The binder covers one face of regulatory protein RecX: a helix with exposed methionine, threonine and glycine residues, the charged loop that follows it, and a neighboring leucine, with basic side chains around the rim.

Target sequence: MLEAPADATPAKARNYAMGLLTGRDYSRAELATKLNKRFDNHSAIDEVLQRLADEGLQSDERFAEAFVRSRILRGHGLTRIRQDIRQKGIADELVGQTLDAADVDWMDLAREVAQRKFGQRQAADQRETAKRMRFLQYRGFNYDQIKYALQGCSDDPVNDLGFID

The starting design is a 76-residue minibinder that meets this surface with three helices and their connecting loops.

Starting sequence: MSDDEDFEELKKVAKILYKELAKYYSDDEIDFEEFLKFVIQQLKDDDDDDYYNEDFTISEIIARMKELIKILDKNR

Predicted complex (target, then binder):
Amino acid sequence: MLEAPADATPAKARNYAMGLLTGRDYSRAELATKLNKRFDNHSAIDEVLQRLADEGLQSDERFAEAFVRSRILRGHGLTRIRQDIRQKGIADELVGQTLDAADVDWMDLAREVAQRKFGQRQAADQRETAKRMRFLQYRGFNYDQIKYALQGCSDDPVNDLGFID
Amino acid sequence: MSDDEDFEELKKVAKILYKELAKYYSDDEIDFEEFLKFVIQQLKDDDDDDYYNEDFTISEIIARMKELIKILDKNR
Repeated sequence: MLEAPADATPAKARNYAMGLLTGRDYSRAELATKLNKRFDNHSAIDEVLQRLADEGLQSDERFAEAFVRSRILRGHGLTRIRQDIRQKGIADELVGQTLDAADVDWMDLAREVAQRKFGQRQAADQRETAKRMRFLQYRGFNYDQIKYALQGCSDDPVNDLGFID
Repeated sequence: MSDDEDFEELKKVAKILYKELAKYYSDDEIDFEEFLKFVIQQLKDDDDDDYYNEDFTISEIIARMKELIKILDKNR
């Protein structure tokens, strides 16, 4: 019994992958996942992916840059972006390089996100403050960024009573 | 200026890209119409919701295909 080449040829896998790449950049791992769902020949898929990377048609570097930019625009913090991009199979070194190159002021980003979500009205009580903190934590901001974000709408004297110079 | 003109440009650029890809494979390649179907699917199907929230426009896909053609030309 001979397996027909109908679904398993490298050419078919490559043409499908190129169709995906006409829409956006993909990480190598993400393309691998999509190809393995559609085709059963894993060794042909690996060869296609390697060739696409060698030709520069697939690039983890371009993917990482676009991904980080998109997540910053959505108001995601550093912790969440690292978690999400790691799930796309991007190496930790490239993640670090990409985030460093983005040169983001995470403190200001957290404040912009908080102002868009909550406006300039101060939290009415500690329960509301806790809800606001959890929202920003879910977005991936750390404690210092969250504190800065929630204090950024007001210069009220209460803000400096415990502050060290 | 019109969706018909944009779609004809998309088909033209897709054919150029397809011909560049076909240089590497035998006669058992996926035909152009099936390749074009994959390209058209990008106009309305992007379910990686964390990365993109909206469908791509025809102009965006045309620009993207031109960049891929440039990459292939650099590698010859």

All structures and effects on binding described here are computed, not measured.

What happens when the starting design takes L21N in helix 1 and L68I in helix 3?

Predicted affinity rises sharply, and both mutations are carried forward. Binder L21 rests against target M18, whereas the polar N21 hydrogen-bonds to target R14. Position 68 keeps target T22 and trades target L57 for L21. Elsewhere, binder R64 gains target G23 and is no longer near the like charge of target R62, while binder D47 loses its salt bridge to target K34. The new hydrogen bond may contribute, but neither mutation can be credited alone.

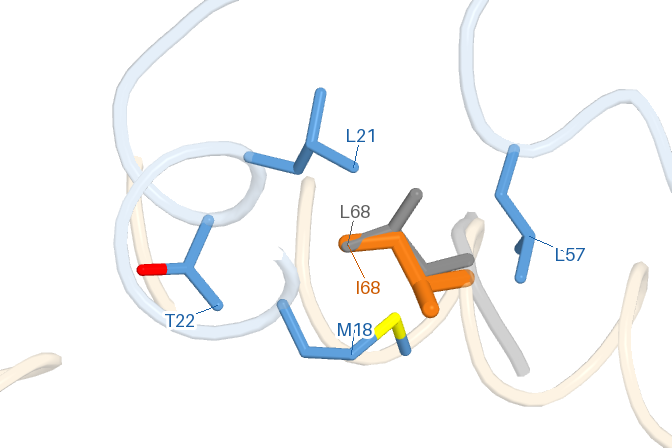
L68I is shown with the old side chain in gray, the new one in orange, and target M18, L21, T22 and L57 in blue. These views use one predicted model apiece and draw its polar contacts as dashes; the text goes by what most predictions agree on, which may be fewer bonds.

How does D27S, in the loop after helix 1, compare with the best design so far?

It scores about level and is not kept. Neither aspartate nor serine makes a lasting contact with the target, so this negative charge appears dispensable.

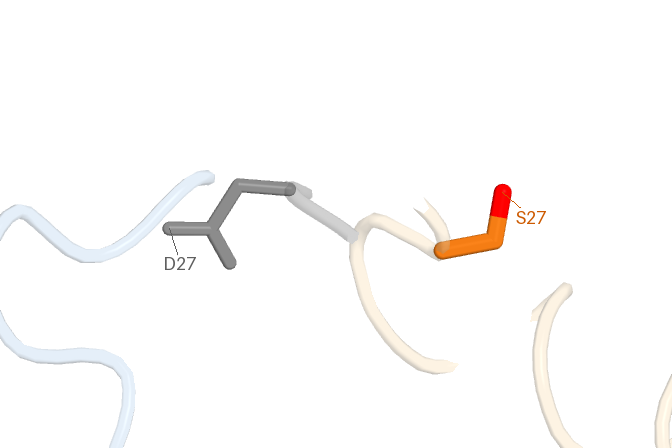
D27S is shown with the old binder laid onto the new pose and no target residue near enough to draw.

What does Y25R do in the same loop?

It is expected to hurt. Binder Y25 lies against target A11 and R14, while arginine only grazes target A11 and N15. Bringing a positive charge near target R14 may add to the cost of losing the ring's packing.

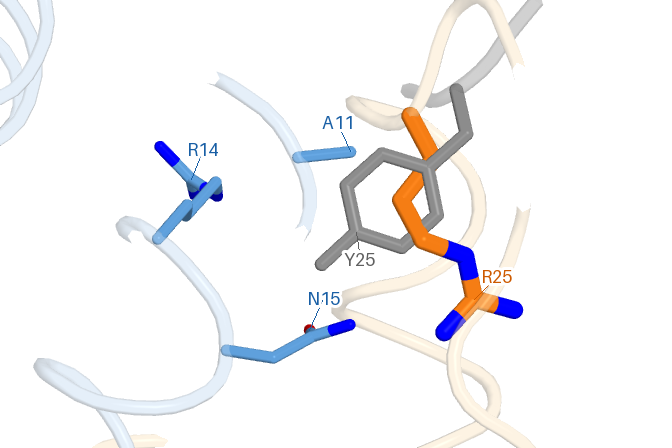
Y25R appears beside target A11, R14 and N15.

How does a design fare with F35W in helix 2 and I68V in helix 3?

The modelled interface deteriorates. Binder F35 packs against target M18, but the larger tryptophan only brushes target G19 and T22. Valine, a carbon shorter than isoleucine, loosens the hold on target L21 and T22. Binder V39, L43 and D46 gain contacts, yet binder N21 loses its hydrogen bond and F38 loses some packing. The binder seems to sit differently, and either mutation could be responsible.

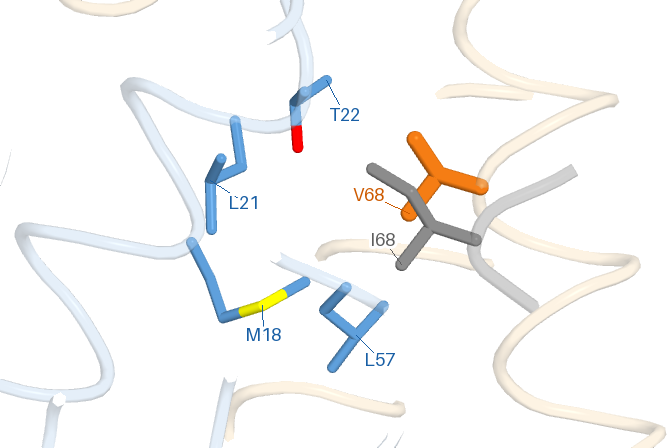
I68V is drawn with target M18, L21, T22 and L57.

What follows from pairing Y25F in the loop with F35I in helix 2?

Predicted affinity falls steeply, and the binder can no longer be placed reliably. Y25F removes the hydroxyl from the ring beside target A11 and R14, while F35I puts a branched side chain where a flat ring meets target M18. Both new residues are hydrophobic, so that property alone appears insufficient, though their effects cannot be separated.

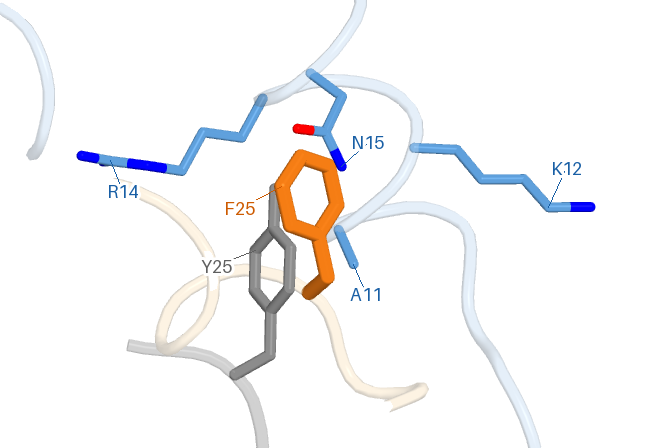
Y25F is laid onto the earlier design's pose, near target A11, K12, R14 and N15.

And if N21S in helix 1 accompanies F35M in helix 2?

The predicted effect is strongly negative, with no dependable binding arrangement. Serine may be too short to reproduce the hydrogen bond to target R14, and flexible methionine may be a poor substitute for a rigid ring against target M18. Either loss, or both, could account for the result.

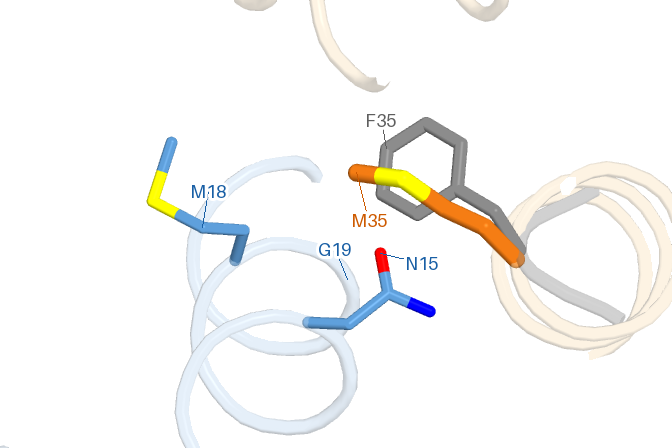
F35M is shown with target N15, M18 and G19.

What is the effect of E29Y in the first loop together with Q42H in helix 2?

This design scores below the best design so far. Binder E29 hardly reaches target K12, whereas tyrosine lies against target A6, A8 and K12. Binder Q42 covers target G19, L20 and G23, and histidine hydrogen-bonds to their backbone while still packing against the latter two. The contacts look richer and do not explain the decline.

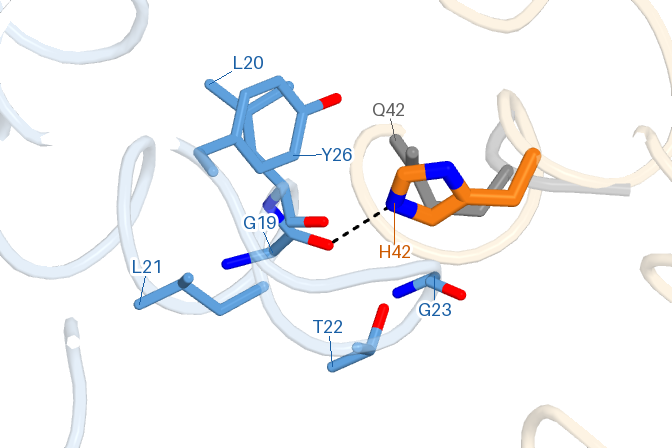
Q42H is drawn with target G19 through G23 and Y26.

Where does a design with Y25H in the loop and I68L in helix 3 stand?

Predicted affinity is essentially unchanged, and neither mutation is kept. Histidine gives up the packing on target R14 and only skims A11. The restored leucine adds target M18 and L57 to L21 and T22, while binder F56 slips off target R24. A loss and a gain may cancel, or both mutations may simply be tolerated.

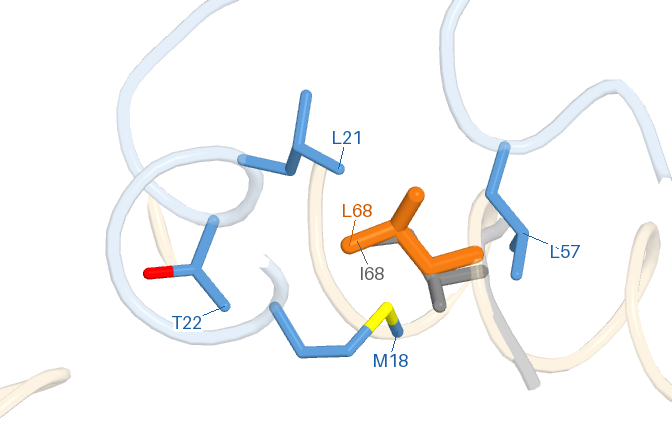
I68L appears among target M18, L21, T22 and L57.

What does R64Y in helix 3 do to the design?

It is expected to hurt badly. Binder R64 hydrogen-bonds to the backbone of target L21, T22 and R24 and forms a salt bridge with target D25. With tyrosine, the binder's placement becomes uncertain. Arginine probably suits this spot because the end of a helix exposes backbone carbonyls, here next to an acid, and tyrosine offers neither the charge nor the array of hydrogen-bond donors.

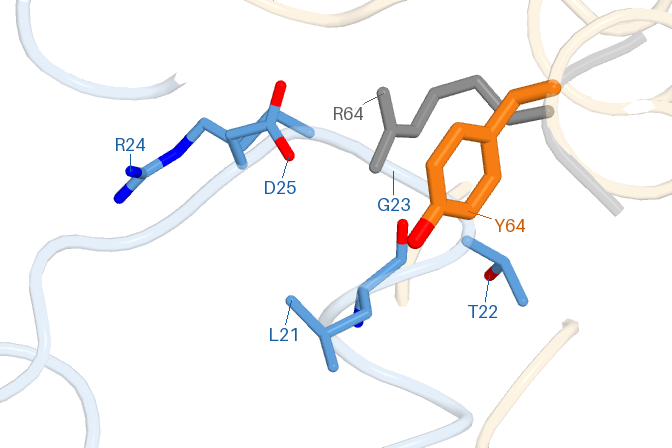
R64Y is overlaid on the earlier design's pose, with target L21 through D25.

How does the neighboring helix 3 mutation M65Q turn out?

The predicted effect is neutral, so methionine stays. Both side chains lie against target T22, whose methyl and hydroxyl groups may suit either a nonpolar or a polar partner. Elsewhere, binder D49 gains a salt bridge to target R71, and binder Y52 loses touch with target R24.

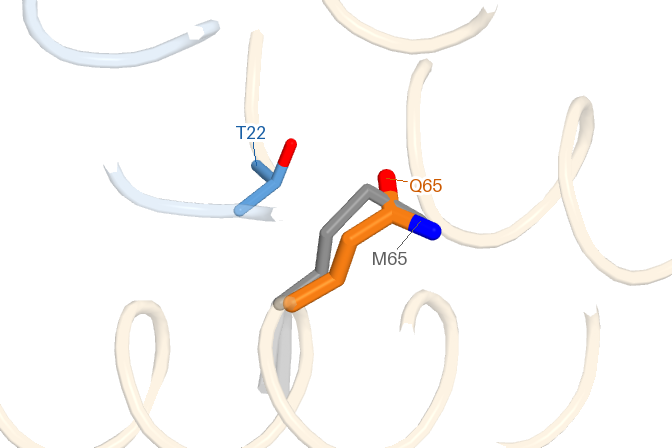
M65Q is shown next to target T22.

What comes of Y51D, in the loop between helices 2 and 3?

The design scores about the same and is set aside. Binder Y51 has a backbone hydrogen bond with target R74, which aspartate scarcely contacts. That bond and the aromatic ring seem to contribute little, and an acid near this arginine brings no evident net benefit.

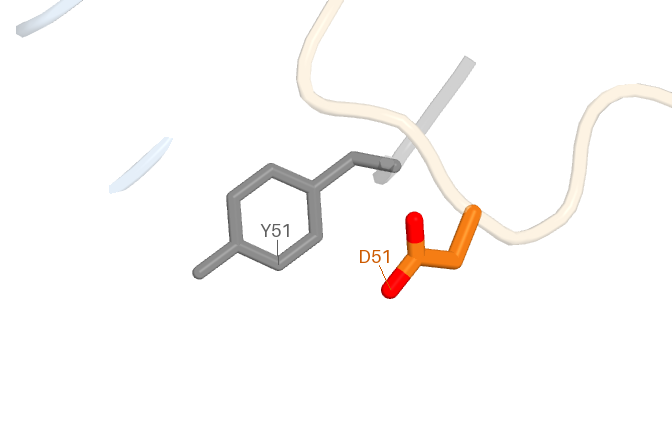
Y51D is shown with the old binder superimposed on the new pose and no target residue within drawing range.

What happens with Q42D in helix 2?

The modelled interface deteriorates severely. Glutamine stretches across target G19, L20 and G23, but aspartate only just reaches L20. It is probably too short, and its charge is likely unwelcome against a surface of glycine backbone and leucine. A new salt bridge from binder D50 to target R74 does not make up the loss.

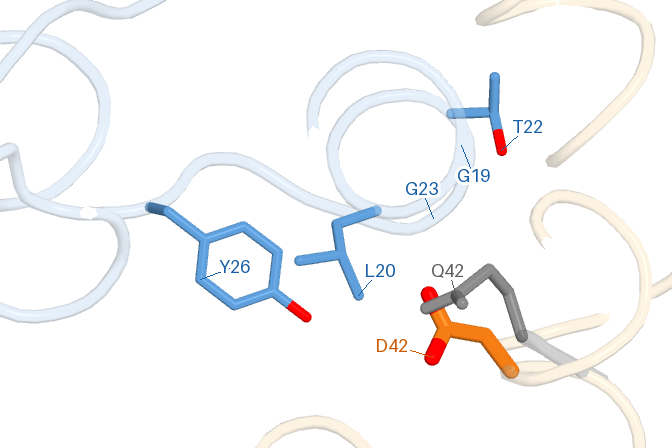
Q42D is drawn with target G19, L20, T22, G23 and Y26.

How does V39N, also in helix 2, affect the design?

Predicted affinity falls a long way, and no trustworthy pose emerges. Binder V39 makes only glancing contact with target T22, so its contacts do not explain so large an effect. Asparagine may put a polar group in a sheltered space or unsettle the binder's own helix packing.

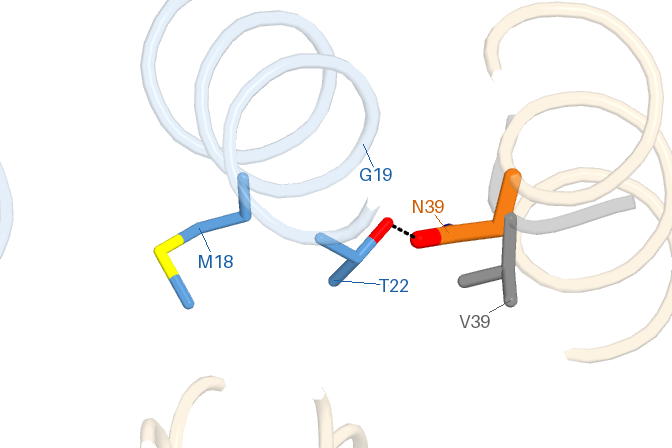
V39N appears near target M18, G19 and T22.

What does the loop mutation D27Y bring?

It is expected to make little difference and is not adopted. Tyrosine, like aspartate and serine, finds no stable partner on the target. Binder N21 gains packing against target R14 and binder F56 loses it against target R24, but position 27 itself seems to lie outside the interface.

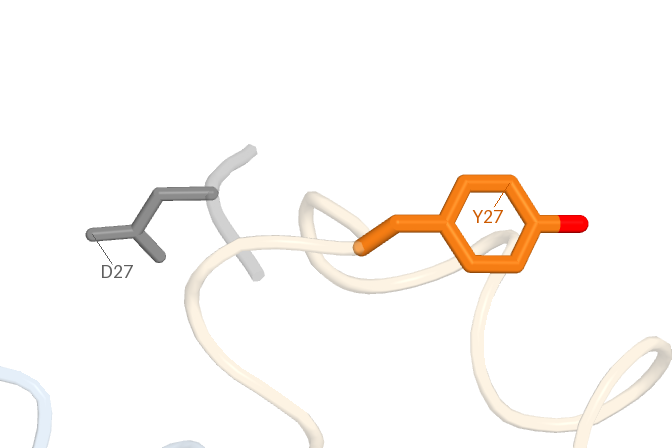
D27Y is shown with the old binder placed on the new pose, without any target residue close enough to include.

How does F35T in helix 2 fare?

It scores far below the best design so far, leaving the binding position unresolved. Threonine is small and partly polar, and is unlikely to replace the ring's packing against target M18. This mutation isolates position 35, suggesting that losing phenylalanine also contributes to the declines in the paired designs containing F35W, F35I and F35M.

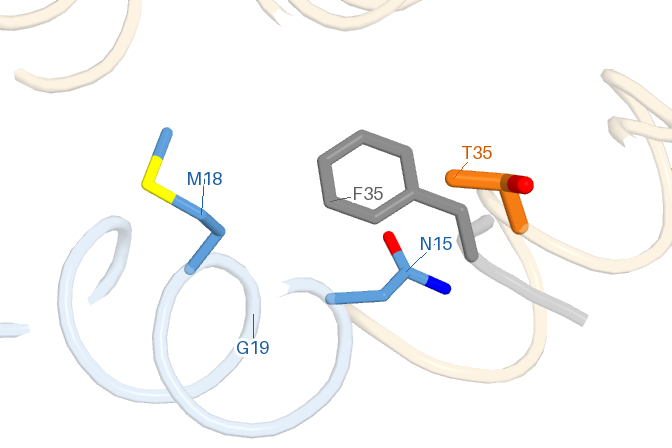
F35T is drawn alongside target N15, M18 and G19.

What is the result of I30L in the first loop?

Predicted affinity holds steady, and isoleucine is retained. Leucine keeps the contact with target N15 and adds A11. Binder D47 gains a salt bridge to target R24 as binder Y52 loses its packing there. This site appears to accept either shape of a similarly sized hydrophobic residue.

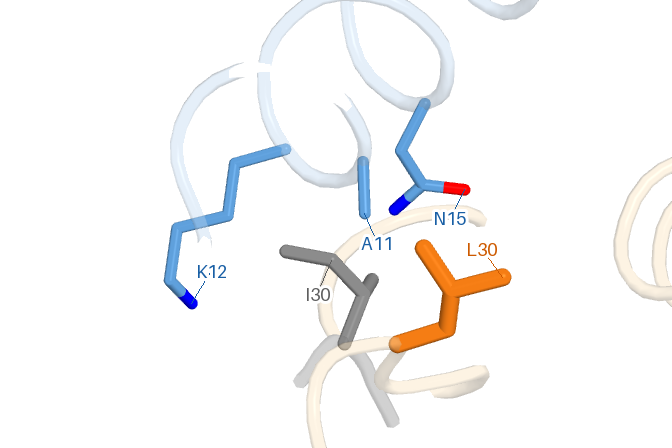
I30L is shown with target A11, K12 and N15.

What happens when N21M in helix 1 is combined with the loop mutation Y51F?

The pair is expected to hurt greatly. Methionine lies against target N15 and M18 but gives up the hydrogen bond to target R14. Phenylalanine packs against target R24, F63 and F67, with backbone hydrogen bonds to target R71 and R74. Meanwhile binder F38 loses target N15 and R38. Since position 51 tolerates aspartate, N21M is the likelier cause, although no design tests it alone.

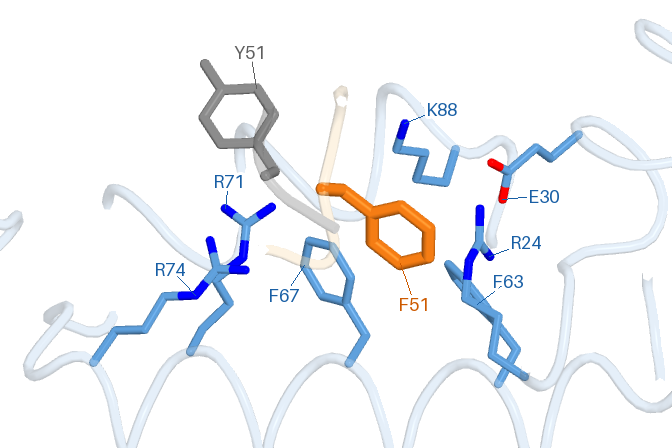
Y51F appears with target residues including R24, F63, F67, R71 and R74.

What does F56P do in the loop before helix 3?

The modelled interface improves, and the mutation is kept. Binder F56 rests on target G23 and R24, whereas proline only brushes G23, and binder Y51 loses its backbone hydrogen bond to target R74. These losses do not explain the gain. One possibility is that proline stiffens the loop in a favorable shape.

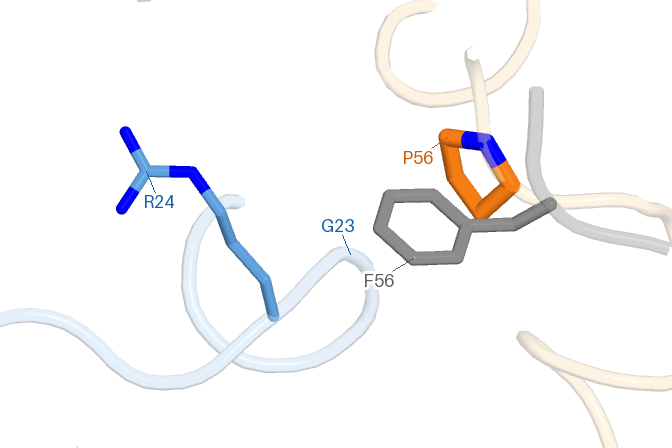
F56P is drawn beside target G23 and R24.

The best design overall carries L21N, F56P and L68I. It scores far above the starting design, and its interface is predicted with confidence.

Final sequence: MSDDEDFEELKKVAKILYKENAKYYSDDEIDFEEFLKFVIQQLKDDDDDDYYNEDPTISEIIARMKEIIKILDKNR

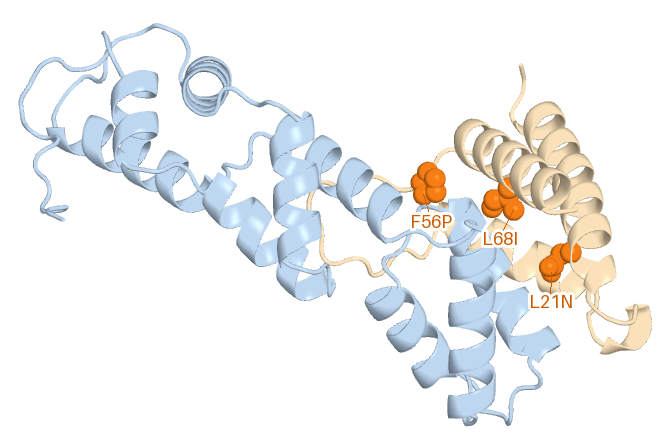
The whole final complex has the target in pale blue, the binder in pale orange, and side chains that differ from the start as orange spheres.

The predictions favor a binder that fits closely along the target helix and caps its end. The clearest preferences in the binder are phenylalanine at 35 against target M18, a long neutral glutamine at 42 over target G19, L20 and G23, nonpolar valine at 39, and arginine at 64 to meet the target backbone and D25. Asparagine at 21, bonded to target R14, also appears favored, though only paired mutations support it. Tyrosine suits position 25, isoleucine or possibly leucine suits 68 against target L21, T22 and L57, and proline is preferred to phenylalanine at 56.

Binder positions 27, 30 and 65 tolerate the replacements tried, and 51 accepts aspartate. The predictions argue against arginine at 25, aspartate at 42, asparagine at 39, and giving up F35 or R64. Extra packing or salt bridges around the rim are not expected to compensate for disturbing these central residues.